# Side-chain substitutions in a minibinder against a bacterial nitroreductase domain protein

The target was a bacterial protein containing a nitroreductase domain. Its binding site centred on a short loop and the helices on either side, and it mixed exposed hydrophobic side chains with charged ones.

Target sequence: MGRRVHYSQAYIAELIQAAVRSCPSAFNSQSARIVILFGDSHNKFWEIVKEVKCQEMPAQIFEGIGIKIDQCAAAFGTVLFYEDQTIIQQLQKKMPMSAEDFPVWSEQTSGMAQFAVWTALADSGLGASLQHYNPMVDQAVAAHFKIDENWLLRAQLCFGSIEQPAEARPDPNFQDRFRIFT

Starting binder, 66 residues: GALARMSNAELVKYMRDLLKEYKARKAASKTGRTPEIIRLRFILHAAAEYFRSVGMDDEAEEFASV

Predicted starting complex, target first:
């Protein structure tokens, strides 16, 4: 992914916000919290990831990871997906019989927001790549960007211009994944 | 910071020590998902990718299997 993007940052931010606004959530909690990073903030985020991930790692092993991080940094922007733990904890208190379910439903809620944003970007002709450098990076990212301590980082979606077309995915057992009842 | 470069033989020994530590922490943990377990698994999988890139496929599989 690259930076040959013909949309303004404001347009892309509105596109992402619209996608999240239309997204369902468990118990209509609206627990997703979204941080959108462009320009210097996008670059700084990936510098933090690289700094954190290199700790206590032999240099030759880190070189491969560093290449992957640099590929993300070469994108146009990054979306950070958080789940507001205060809302989840309030639901657990209100419905204690389901207390163990709410963290699972929170992950599903975040997955729907991630898919909605990814699809909206793809529909505009942008490429994206979903990353999971959490939980190792969470503290350093929160310290730099002043993220609320109650927000749990679930994923990072870097996006930009499509520089290489995606390869087709084989699915030789596709029909086995479905059952249709009438 | 990152640790200094090692020979591939030294790196195998280092990574085997980390694999032993990972297994010990995993066995002792009720959740299996402490911050140190997560960090060690990340390093072990990154080592597997490195060993594949240099043609050490047996060592790569040893560290990928966690």

The binder's N-terminal loop ran along the target's Cys54 to Gln60, and its first helix met the target's Pro58, Gln60 and Ile61. Its second helix covered the target's Met57, Ile61, Ile65, Pro135 and Met136.

However plausible they seem, all structures and binding effects here were computed, and none was measured. Each variant was compared with the parent sequence, meaning the best design up to that point. Substitutions always refer to the binder.

## 1. Positions 43, 46 and 47

With isoleucine 43 to glutamate, alanine 46 to phenylalanine and alanine 47 to lysine installed, the variant was predicted to be a far inferior binder. In the parent, these residues lay against the target's Met57, Ile61 and Ile65. The variant could not be placed reliably, so its contacts were unknown. Adding charge and bulk over a hydrophobic patch was a plausible cause, though no single substitution could be blamed.

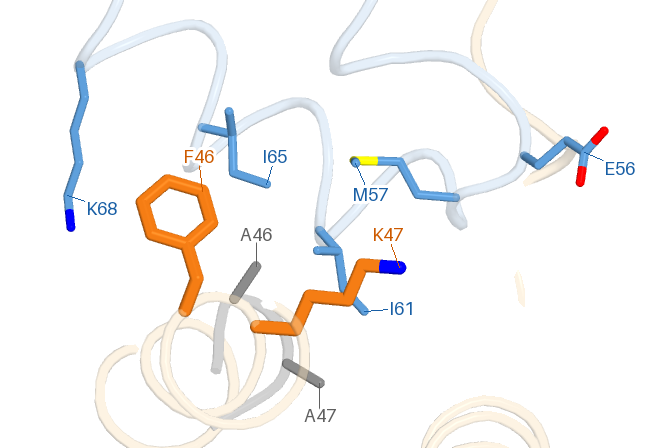
Alanine 46 to phenylalanine and alanine 47 to lysine near the target's Met57, Ile61 and Ile65, with old side chains gray, new ones orange and target residues blue. Throughout, dashed lines are the polar contacts of just the one model drawn; the text counts only contacts that most of the models share.

## 2. Position 41

With arginine 41 to lysine, the binder was expected to bind the target much as before. Neither side chain made a lasting target contact from this second-helix position, and the positive charge was preserved. The parent sequence was retained.

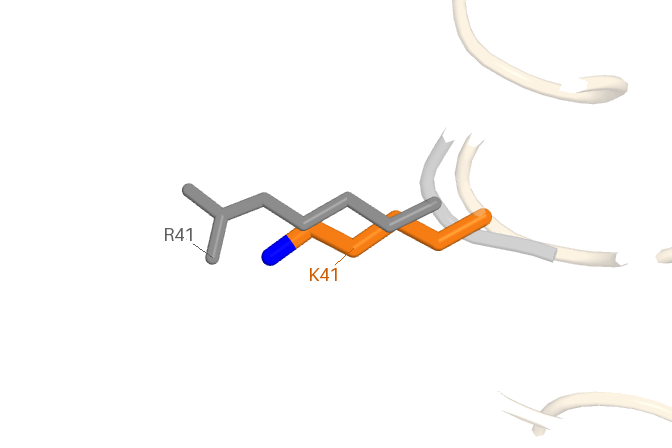
Arginine 41 to lysine, with no target residue close enough to be drawn.

## 3. Positions 11 and 46

When leucine 11 to tryptophan and alanine 46 to methionine were present, the binder's predicted hold loosened greatly. Leu11 had rested on the target's Pro58, Gln60 and Ile61, and Ala46 on its Met57 and Ile65. No trustworthy pose emerged. Both replacements were hydrophobic but larger, which suggested crowding.

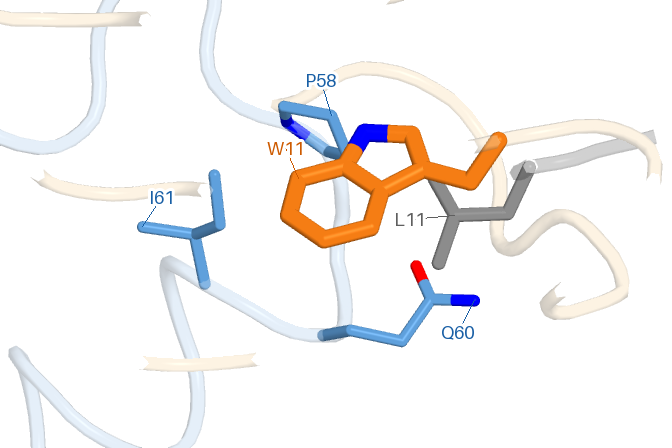
Leucine 11 to tryptophan beside the target's Pro58, Gln60 and Ile61.

## 4. Positions 2, 43 and 53

As for alanine 2 to proline, isoleucine 43 to methionine and serine 53 to arginine, the binder ended up with better predicted binding. Pro2 kept alanine's contact with the target's Cys54 and added Ala59. Met43 reached the target's Glu56 as well as Met57, while Arg53 grazed its Gln60 and Gly64, where serine had made no steady contact.

Proline restricts backbone motion and may have steadied the binder's loop, but its contribution was not isolated. This variant became the parent sequence.

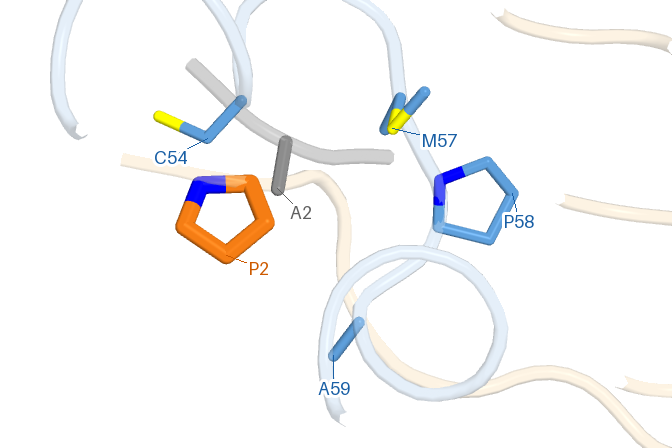
Alanine 2 to proline near the target's Cys54, Met57, Pro58 and Ala59.

## 5. Position 39

With arginine 39 to phenylalanine installed, the variant was modelled as a far inferior binder. Arg39 had formed a salt bridge with the target's Glu56 and leaned on its Met136. The ring touched both but could not pair with the carboxylate. The binder's Tyr14 also lost a hydrogen bond to the target's Glu56 backbone. Hydrophobic contact apparently could not replace the charge pair.

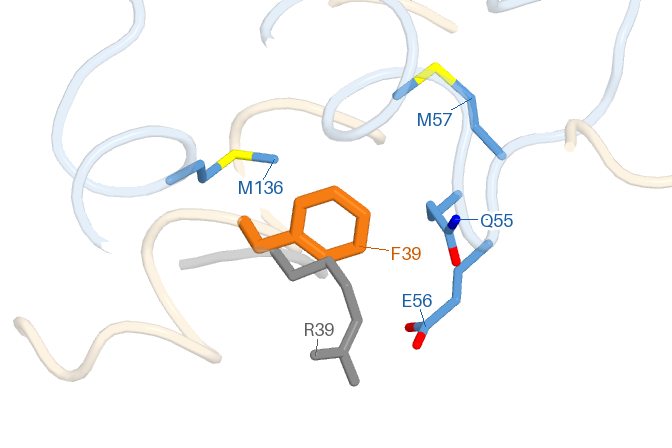
Arginine 39 to phenylalanine beside the target's Glu56 and Met136.

## 6. Positions 2, 14 and 42

With proline 2 to tryptophan, tyrosine 14 to asparagine and phenylalanine 42 to aspartate, the binder was predicted to bind much less avidly. Asn14 gave up tyrosine's contacts with the target's Glu56 and Pro58. Asp42 lost the ring's packing against the target's Lys53, Met57, Ile65 and Met136, a largely nonpolar surface ill suited to a carboxylate. Trp2 shifted toward the target's Met57 and Pro58, and the binder's Leu3 lost its backbone hydrogen bonds. Any of these changes could have contributed.

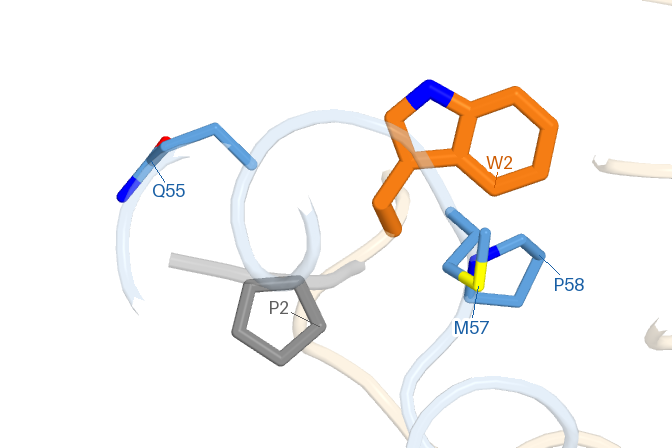
Proline 2 to tryptophan near the target's Gln55, Met57 and Pro58, with the old binder laid onto the new pose.

## 7. Position 50

Once tyrosine 50 to histidine was present, the binder's computed hold loosened. Both rings lay against the target's Gln60 and Ile61, so the contacts alone did not explain the loss. The smaller, more polar histidine may have covered that isoleucine less well.

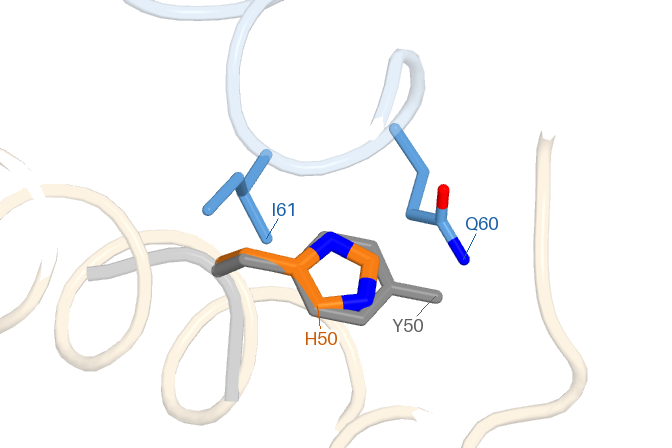
Tyrosine 50 to histidine against the target's Gln60 and Ile61.

## 8. Positions 50 and 53

As for tyrosine 50 to phenylalanine and arginine 53 to aspartate, predicted binding ended up far worse. Phe50 still met the target's Gln60 and Ile61, but Asp53 lost arginine's light contact with the target's Gln60 and Gly64. The missing hydroxyl, the charge reversal or both could have been responsible.

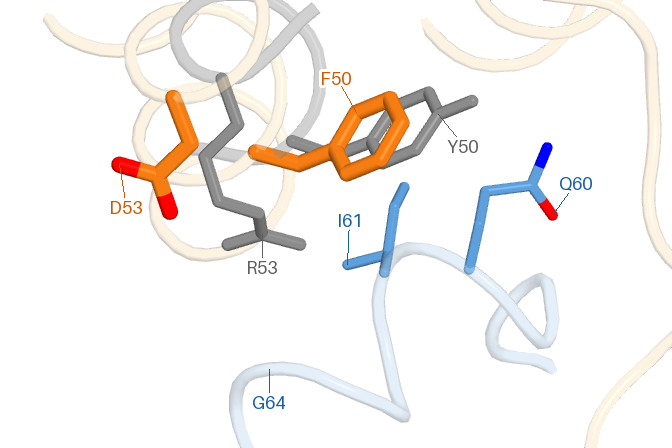
Tyrosine 50 to phenylalanine and arginine 53 to aspartate near the target's Gln60, Ile61 and Gly64.

## 9. Positions 43 and 49

With methionine 43 to isoleucine and glutamate 49 to arginine installed, the variant was predicted to be a superior binder. The restored isoleucine touched the target's Glu56 and Met57, as methionine had. Arg49 replaced a salt bridge to the target's Lys68 with a nearby like charge, normally a penalty. The binder's Phe42 also traded the target's Met136 for Tyr133. These contacts did not readily explain the gain. Both substitutions passed into the new parent sequence.

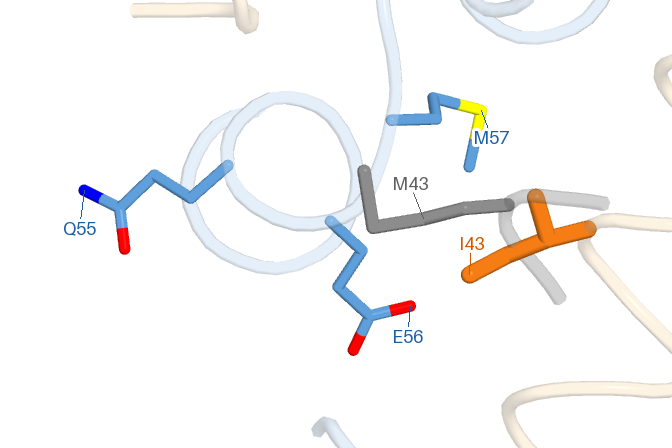
Methionine 43 to isoleucine beside the target's Gln55, Glu56 and Met57.

## 10. Position 11

With leucine 11 to alanine, the binder was expected to bind the target more avidly. Leucine had packed against the target's Pro58, Gln60 and Ile61, whereas alanine only brushed Gln60. However, the binder's Gly1 gained a backbone hydrogen bond to the target's Glu51, its Tyr14 regained the bond to the Glu56 backbone, and its Arg49 no longer sat close to the target's Lys68. Removing bulk may have let the binder settle more comfortably. This variant became the parent sequence.

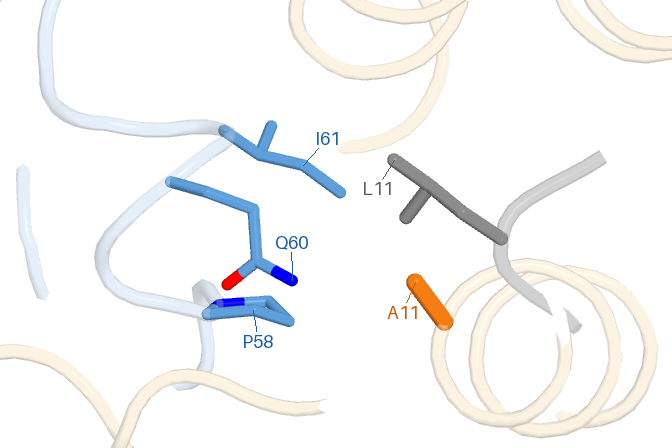
Leucine 11 to alanine near the target's Pro58, Gln60 and Ile61.

## 11. Position 38

When isoleucine 38 to valine was present, the binder's predicted hold stayed about the same. The shorter side chain kept the target's Met136 but no longer reached Pro135, suggesting that this contact mattered little. The parent kept its isoleucine.

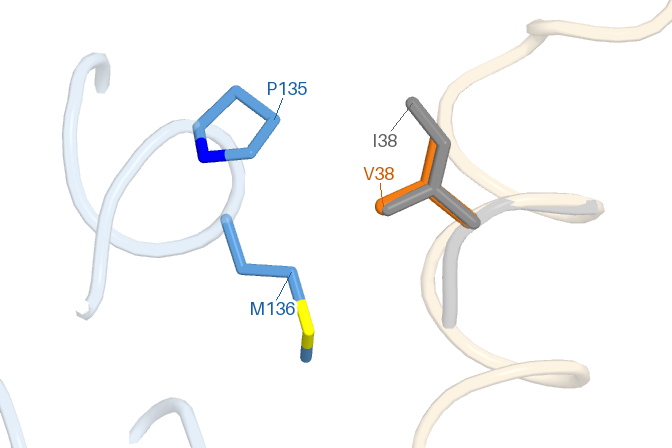
Isoleucine 38 to valine beside the target's Pro135 and Met136.

## 12. Position 2

As for proline 2 to tryptophan, the binder ended up with far worse computed binding. Tryptophan retained proline's contacts with the target's Cys54 and Ala59 and even added Phe62. The extra contact evidently did not ensure a better fit, perhaps because the ring was too bulky or the loop lost proline's rigidity.

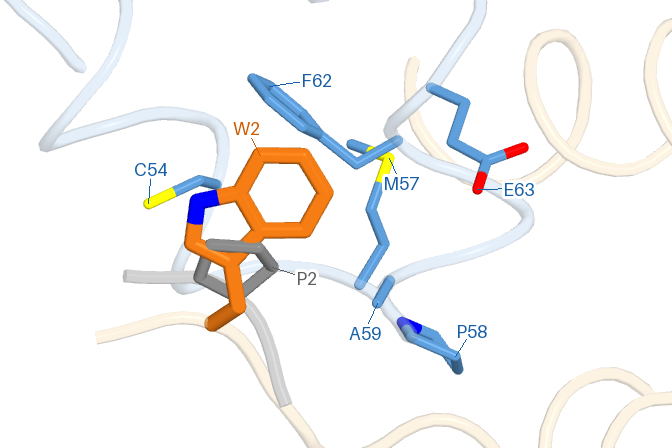
Proline 2 to tryptophan near the target's Cys54, Ala59 and Phe62.

## 13. Positions 14 and 47

With tyrosine 14 to lysine and alanine 47 to valine installed, the variant was modelled as an inferior binder. Lys14 kept neither the hydrogen bond to the target's Glu56 backbone nor the packing on Pro58. Val47 still touched the target's Ile61, while the binder's Met15 moved from that residue to Pro58. Losing tyrosine was a plausible cause, although the branched valine could also have interfered.

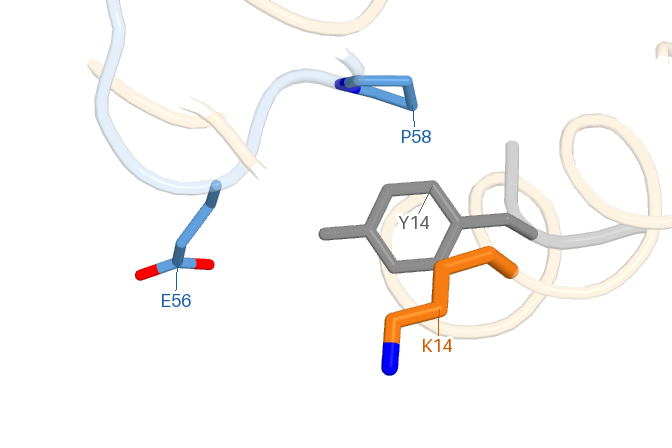
Tyrosine 14 to lysine near the target's Glu56 and Pro58.

## 14. Positions 2 and 47

With proline 2 to asparagine and alanine 47 to serine, the binder was predicted to bind less avidly. Ser47 stayed against the target's Ile61, but Asn2 left its Cys54 and Ala59. The binder's Gly1 and Leu3 lost backbone hydrogen bonds to the target's Glu51 and Met57, respectively. This suggested a loosened loop, though serine's polarity beside an isoleucine may also have hurt.

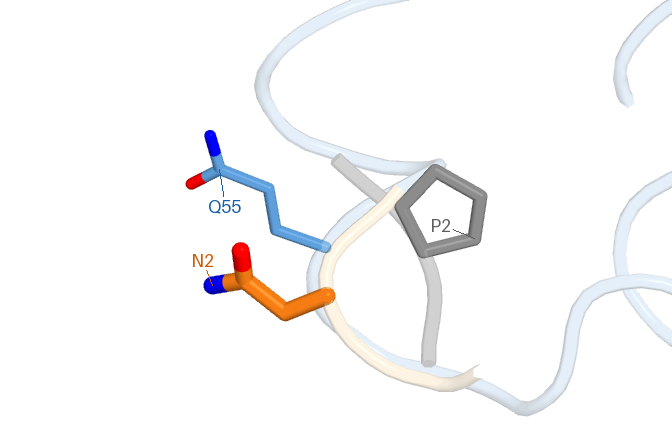
Proline 2 to asparagine near the target's Gln55, with the old binder laid onto the new pose.

## 15. Position 2

Once proline 2 to phenylalanine was present, the binder's modelled hold loosened. Phenylalanine touched the target's Cys54 and Ala59 just as proline had, so the contacts offered no explanation. As with tryptophan, the result fitted a preference for a compact, rigid residue.

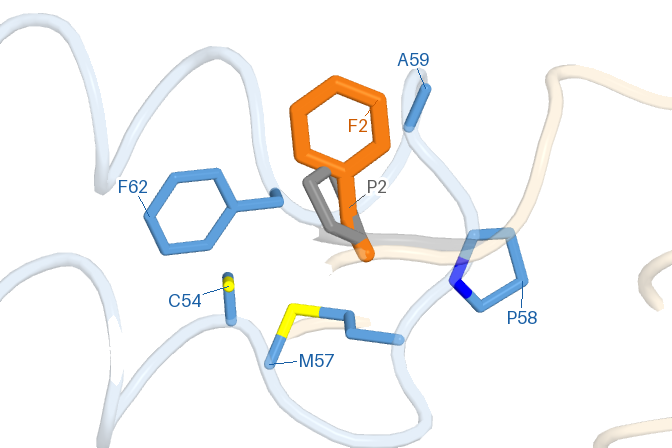
Proline 2 to phenylalanine beside the target's Cys54, Ala59 and Phe62.

## 16. Positions 2 and 43

As for proline 2 to tyrosine and isoleucine 43 to tyrosine, predicted binding ended up far worse. Tyr2 kept the target's Cys54 and Ala59, while Tyr43 kept its Glu56 and Met57 and added a hydrogen bond to the Gln55 backbone. Yet the binder's Phe42 and Ala46 both lost the target's Met57, and its Gly1 lost the bond to Glu51. The new rings may have displaced their neighbours.

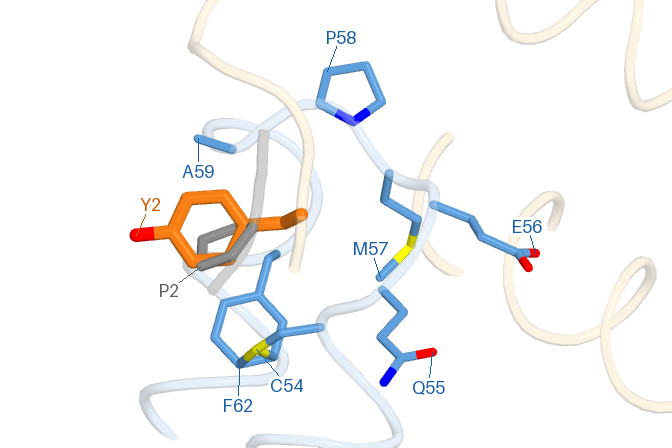
Proline 2 to tyrosine near the target's Cys54, Ala59 and Phe62.

## 17. Positions 14, 42 and 46

With tyrosine 14 to arginine, phenylalanine 42 to isoleucine and alanine 46 to leucine installed, the variant was predicted to be a far inferior binder. Arg14 merely grazed the target's Glu56 and lost Pro58. Ile42 lost the target's Met57 and Ile65 and only skimmed Lys53 and Met136. Leu46 reached the target's Ile65 in addition to Met57, but apparently could not make up for the missing aromatic rings.

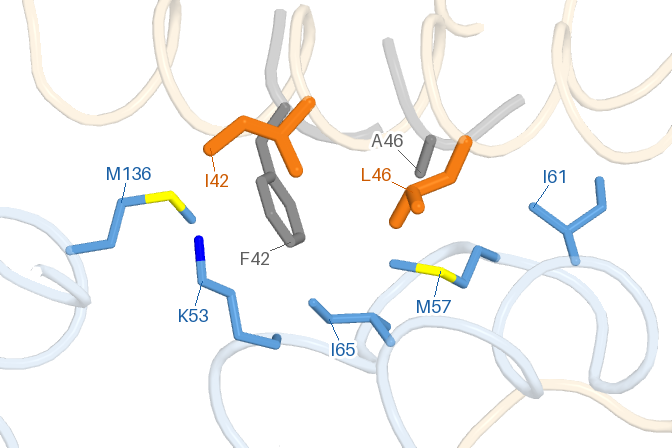
Phenylalanine 42 to isoleucine and alanine 46 to leucine near the target's Lys53, Met57, Ile65 and Met136.

## 18. Positions 3, 6 and 50

With leucine 3 to isoleucine, methionine 6 to alanine and tyrosine 50 to serine, the binder was expected to bind much less avidly. Leu3 had packed along the target's Glu56 to Pro58 and paired backbones with its Met57 and Ala59. Met6 had touched the target's Pro58, and Tyr50 its Gln60 and Ile61. The variant had no dependable pose, so lost packing was only a likely explanation.

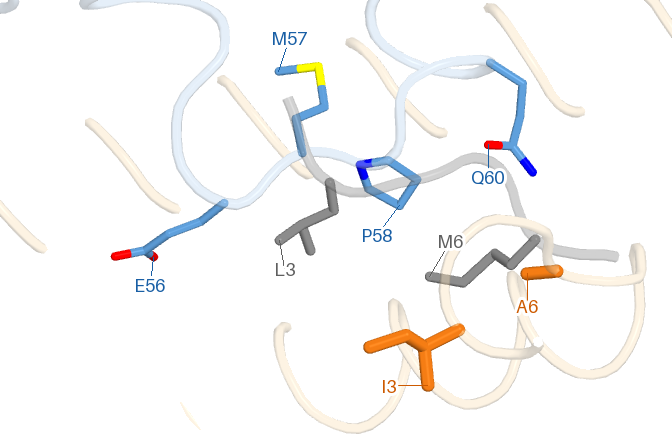
Leucine 3 to isoleucine and methionine 6 to alanine near the target's Glu56, Met57, Pro58 and Gln60, with the variant laid onto the earlier design's pose.

## The best design and what the target preferred

Variant 10 was the best overall, with a confidently modelled interface and far better predicted binding than the start. It carried alanine 2 to proline, leucine 11 to alanine, glutamate 49 to arginine and serine 53 to arginine.

Final sequence: GPLARMSNAEAVKYMRDLLKEYKARKAASKTGRTPEIIRLRFILHAAARYFRRVGMDDEAEEFASV

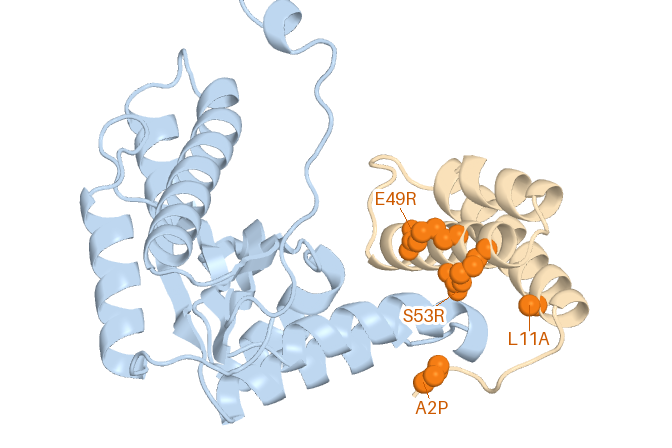
The final complex, with the target pale blue, the binder pale orange and side chains that differ from the start as orange spheres.

The predictions favored a binder loop with compact Pro2, followed by Leu3 pairing its backbone with the target's Met57 and Ala59. They favored small alanine at binder position 11, Arg39 opposite the target's Glu56, and tyrosine over histidine at binder position 50.

Grouped substitutions gave less certain support to the binder's Tyr14 beside the target's Glu56 and Pro58, and to a hydrophobic face of Phe42, Ile43, Ala46 and Ala47 over the target's Met57, Ile61 and Ile65. Binder positions 38 and 41 tolerated conservative changes, and the roles of Arg49 and Arg53 remained unresolved.

The predictions argued against aromatic rings at binder position 2, removing the charge at 39 and, more tentatively, giving up the rings at 14 and 42 or adding charge or bulk to the hydrophobic face.